# Shaping a minibinder interface with a RelE/ParE family toxin

The target is a type II toxin-antitoxin system RelE/ParE family toxin from Verrucomicrobiota.

Target sequence: MKRKPSISGRAEADLTNQYRWYLDNAGEAVAERFLAEFDATVERLAQVPELGRRRRFRDPELTGLRSVAVRGRFGAHLIFYRASEAEVSIERVMHGSRDLPQRLREAPEGYPPHD

Starting minibinder sequence: MTREEAERIVRLLNDFEYFETYRKMNVEELRERIALLAEALKFLIETGADEDDIRLVKNVIFFAEDILPVVIREERRRRQ

The two are predicted to dock like this:
Amino acid sequence: MKRKPSISGRAEADLTNQYRWYLDNAGEAVAERFLAEFDATVERLAQVPELGRRRRFRDPELTGLRSVAVRGRFGAHLIFYRASEAEVSIERVMHGSRDLPQRLREAPEGYPPHD
Amino acid sequence: MTREEAERIVRLLNDFEYFETYRKMNVEELRERIALLAEALKFLIETGADEDDIRLVKNVIFFAEDILPVVIREERRRRQ
């Protein structure tokens, strides 16, 4: 059974920032491939929502989060998401690090968008 | 490669520093970093390290390889 995926405003901003970073630093081909692999990973999560590992952060605002690496050559990027029987909600997209709880709570650059 | 060196590399990669650091390297530095990561990857595989750590190193090598052509082009432009 497929869950219906959704992408949060914060995750959209994460993607935009990372796409632009790749565009500026690695070129259009890499930037486009990143998005394609992200989309493919989300499609897989819709089919297998428990694919990602359960994250056990101490912060109560981060309860229930799971993470999975973007497929292909982009596995340094983690997708943070929550899943229910009906929905897979993509919450954030970022690299893993030891300060993840703080970074997950901080708004992405440019979020909320101006105008 | 020693266990302590490989573990230090994994910790550095978990701190996200590679996104900004590698892009600012010259070609020689970036190539040397890729070789170091490859050596660490080999060590981690041979010693049966945590699959998450192995995957992290492998994925950062991919990242570095993806930006290397841009670093090369910028270095050539600065020379002439």

All structures and effects described here come from computation, and none has been measured experimentally.

## Binder helices 2 and 4

Round 1 changes R to Q at position 23, in binder helix 2, and is predicted to destabilize the complex. Neither version can be placed reliably on the target, so contacts cannot explain the difference.

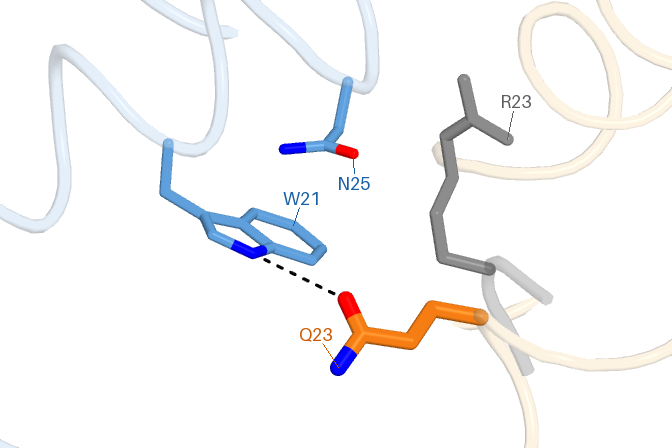
R to Q at position 23, with the old side chain in gray, the new one in orange and target W21 and N25 in blue. Throughout, dashed lines are the polar contacts of just the one model drawn; the description keeps to bonds found in a majority of the models.

Round 2, I to M at position 67 in helix 4, reduces predicted binding relative to the start. Methionine is hydrophobic like isoleucine but more flexible, and the binding mode remains uncertain.

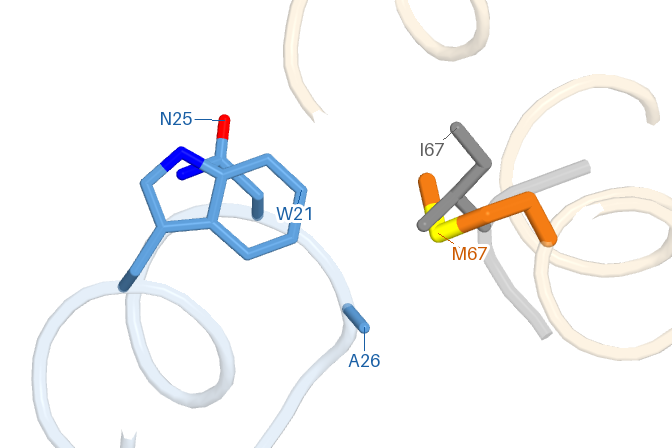
I to M at position 67, with target W21, N25 and A26.

In round 3, I to R at position 67 is also predicted to be deleterious. A charge replaces a hydrophobic group, but there is still no dependable arrangement to interpret.

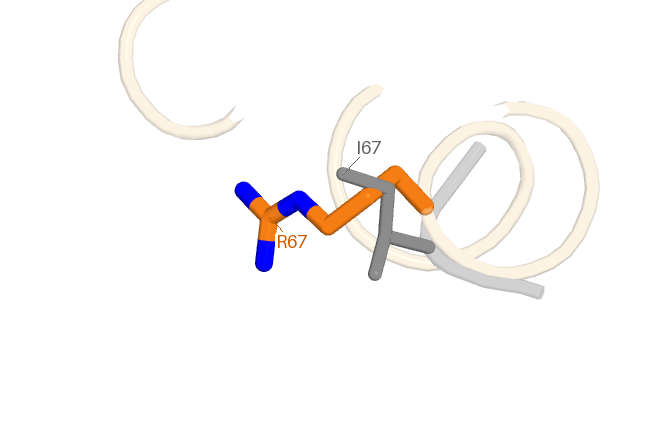
I to R at position 67, with the old binder overlaid on the new pose and no target residue near enough to draw.

With R to F at position 23, the round 4 variant is predicted to bind worse. An aromatic ring leaves the placement unresolved too, and the start remains the best design so far.

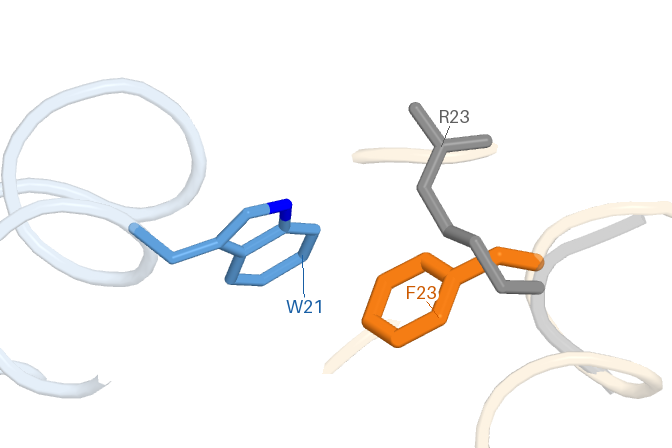
R to F at position 23, with target W21 and the old binder overlaid on the new pose.

Round 5 changes N to S at position 59, in helix 4, and predicted binding is greatly improved. The binder now takes a well-defined position. Its S59 hydrogen-bonds to the backbone of target R73 and A76 and rests against G75 and A76. A short hydroxyl side chain probably fits close to this loop, where the larger amide may not. S59 is carried forward.

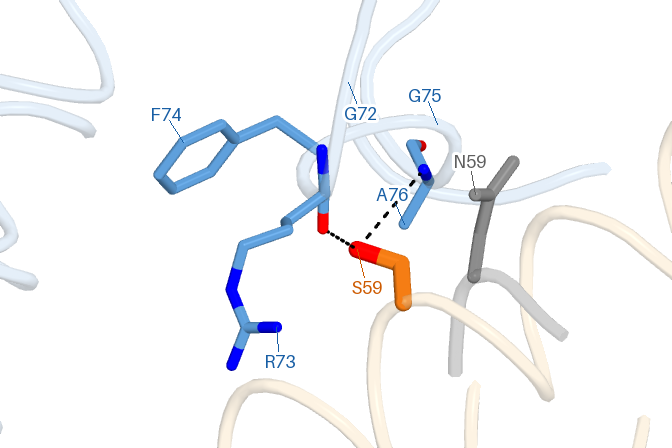
N to S at position 59, with target G72, R73, F74, G75 and A76.

In round 6, F to Y at position 16 in helix 2 is predicted to stabilize the complex. Phenylalanine has no persistent partner, whereas tyrosine lies against target H95. The added hydroxyl may suit the ring to this partly polar surface. Y16 joins the best design so far.

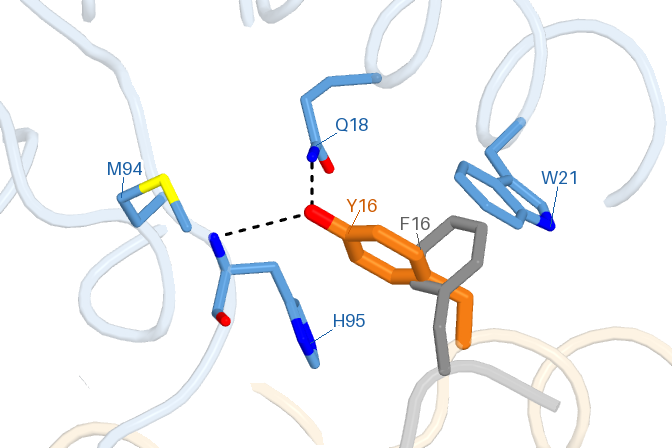
F to Y at position 16, with target Q18, W21, M94 and H95.

## Binder helix 1 and the acidic residues of helix 4

Round 7 changes V to A at position 10, in helix 1, and the modelled interface deteriorates sharply. Neither residue steadily touches the target, so direct contacts do not explain this. Valine may support the binder's own helix packing, and it is retained.

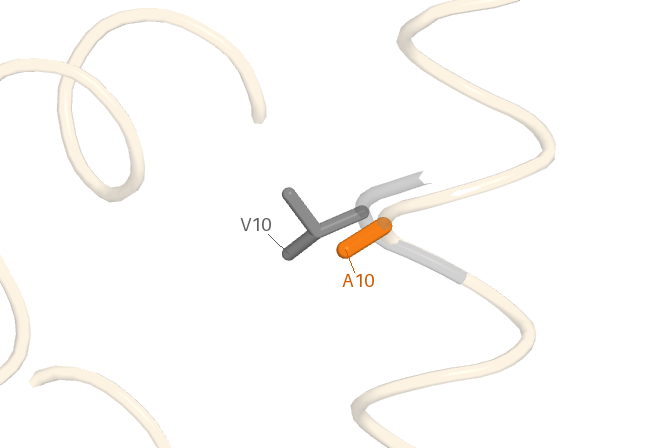
V to A at position 10, with the old binder overlaid on the new pose and no target residue within drawing range.

Round 8, D to G at position 52 in helix 4, reduces predicted binding. Aspartate forms a salt bridge with target R53, while glycine makes no lasting contact. Losing the charge pair is the likely cost, although glycine may also loosen the helix. The binder keeps D52.

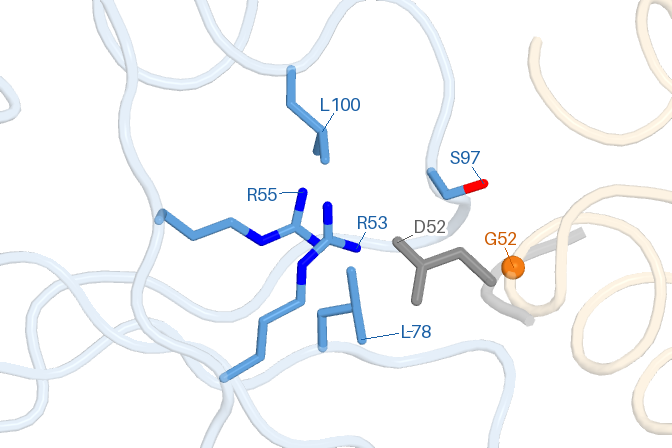
D to G at position 52, with target R53, R55, L78, S97 and L100.

In round 9, D to L at position 66, further along helix 4, is predicted to be neutral. Leucine gives up the aspartate's salt bridge with target R73 and its contact with V30. Binder S59 also loses its packing against target G75 and its hydrogen bond to A76. Meanwhile binder R11 gains a salt bridge with target D99, though it approaches the like-charged R98. These shifts may offset each other, and D66 stays.

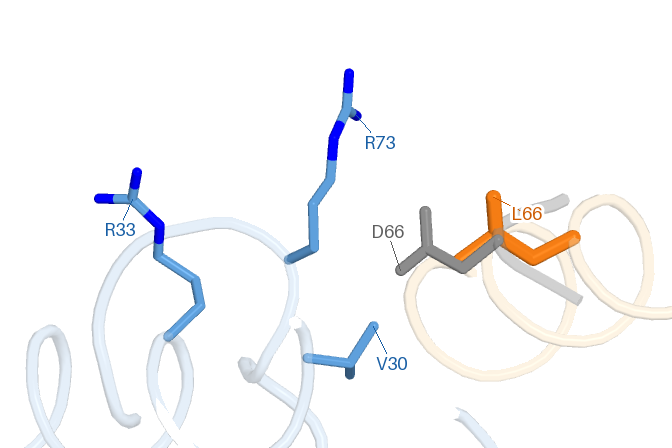
D to L at position 66, with target V30, R33 and R73.

Round 10, N to E at position 14 in helix 1, is predicted to destabilize the complex strongly. Asparagine hydrogen-bonds to the backbone of target S97. Glutamate instead engages target R98 through packing, a salt bridge and a hydrogen bond between backbones. Its carboxylate cannot donate a hydrogen bond as an amide can, which may matter more here than the new charge pair. N14 is retained.

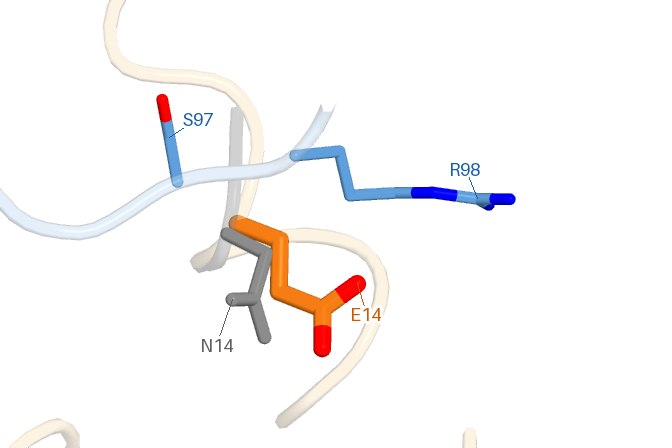
N to E at position 14, with target S97 and R98 and the old binder overlaid on the new pose.

## The target's helical surface around W21 and A26

Round 11 changes I to W at position 67, leaving predicted binding essentially unchanged. Isoleucine grazes target N25 and A26, and tryptophan only brushes A26 and V30. Elsewhere, binder E51 gains a salt bridge with target R53, and binder F19 loses contact with target H95. Binder R55 exchanges packing against target A69 and G75 for contact with L78 and a hydrogen bond to the A76 backbone. The rearrangement appears to bring no net gain, and I67 stays.

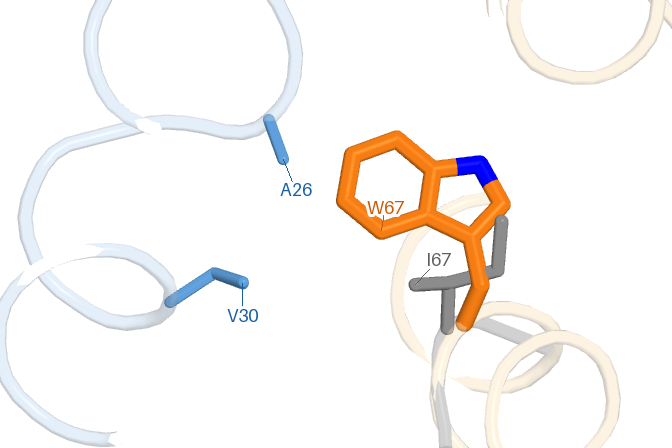
I to W at position 67, with target A26 and V30 and the old binder overlaid on the new pose.

With V to L at position 70 in helix 4, the round 12 variant is predicted to bind better. Valine makes no consistent contact, while leucine just reaches target A26. The longer side chain may help, as may leucine's greater preference for helices, since the contact itself is light. L70 is carried forward.

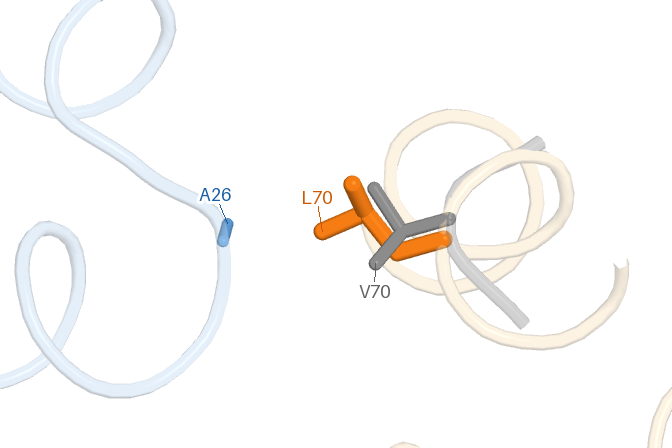
V to L at position 70, with target A26.

Round 13, L to G at position 70, is predicted to be highly deleterious. The side chain that reaches target A26 is gone, and the binder can no longer be positioned reliably. So light a contact seems insufficient to explain this, and glycine may also weaken helix 4. The best design so far keeps L70.

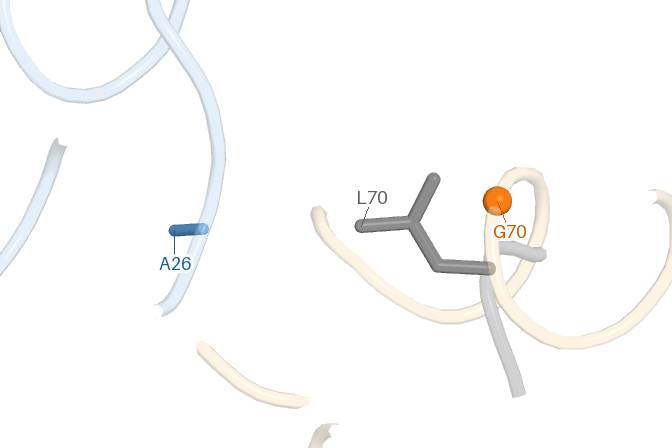
L to G at position 70, with target A26.

Round 14 changes F to L at position 19, in helix 2, and the modelled interface improves. Phenylalanine touches target W21 and H95. Leucine keeps only W21, but binder N14 gains a further hydrogen bond to target S97. The smaller side chain may let its neighbours settle more favorably, so a lost contact need not be a cost. L19 is adopted.

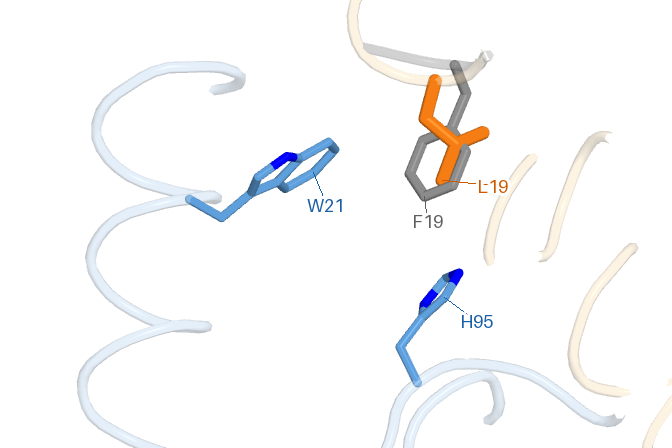
F to L at position 19, with target W21 and H95.

## The target loops around R73 and S97

In round 15, D to W at position 66 is predicted to be neutral. Tryptophan keeps contact with target V30 and trades the R73 salt bridge for packing against R73 and F74. Binder L56 loses contact with target A76, as does binder S59 with target F74. The new packing seems only to balance these losses, and D66 remains.

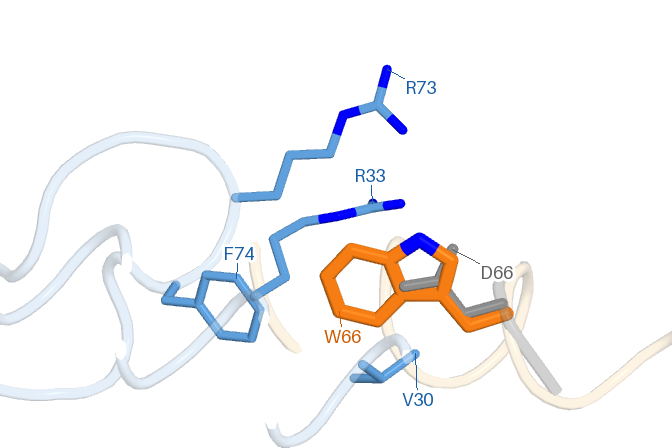
D to W at position 66, with target V30, R33, R73 and F74.

Round 16, N to Q at position 14, leaves predicted binding about the same. Both amides sit against target G96 and R98 and hydrogen-bond to the backbone of S97 and R98. Glutamine lacks the additional bond to S97, and binder R55 loses contact with target A69. Because glutamine is tolerated where the similarly sized glutamate fares badly, the neutral amide probably matters more than length. N14 stays.

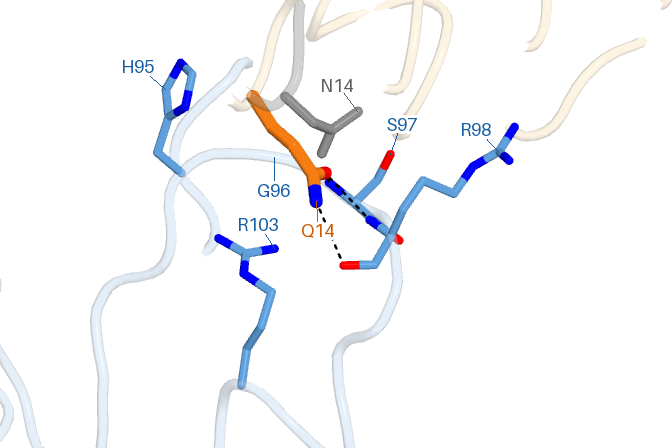
N to Q at position 14, with target H95, G96, S97, R98 and R103.

## The whole interface

The best design overall combines N to S at position 59, F to Y at position 16, V to L at position 70 and F to L at position 19. It is predicted to bind far better than the start, with a confidently modelled interface.

Its sequence: MTREEAERIVRLLNDYEYLETYRKMNVEELRERIALLAEALKFLIETGADEDDIRLVKSVIFFAEDILPLVIREERRRRQ

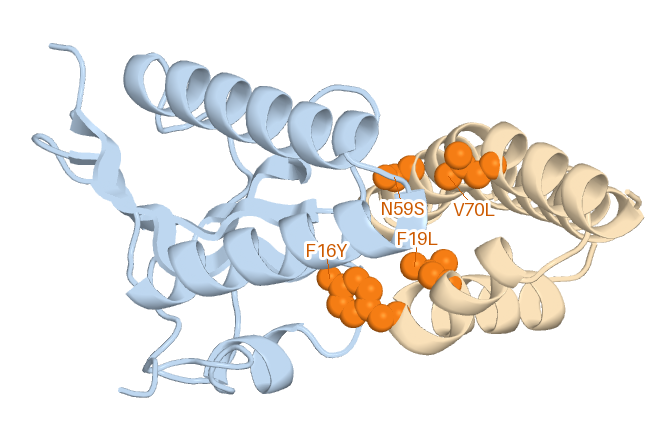
The whole final complex, with the target pale blue, the binder pale orange and side chains that differ from the start as orange spheres.

The predictions favor neutral hydrogen-bonding groups against the target's loop backbones: a small serine at binder position 59 for the stretch from R73 to A76, and an amide at position 14 for S97 and R98. They also favor an acid at position 52, which in the final model pairs with target R53 and R55. Binder E7, D50 and D53 form further salt bridges with target arginines, though their contributions are untested.

On the target's helical surface, the preferred binder residues are tyrosine at position 16, which hydrogen-bonds to target Q18 and lies against W21 and H95, leucine at position 19 against W21, and leucine at position 70 against A26. Binder position 66 tolerates varied chemistry, and extra bulk at position 67 brings no predicted gain.

The predictions argue against asparagine at binder position 59, glutamate at position 14, glycine at positions 52 and 70, and trimming V10 to alanine, even though that valine has no steady contact with the target.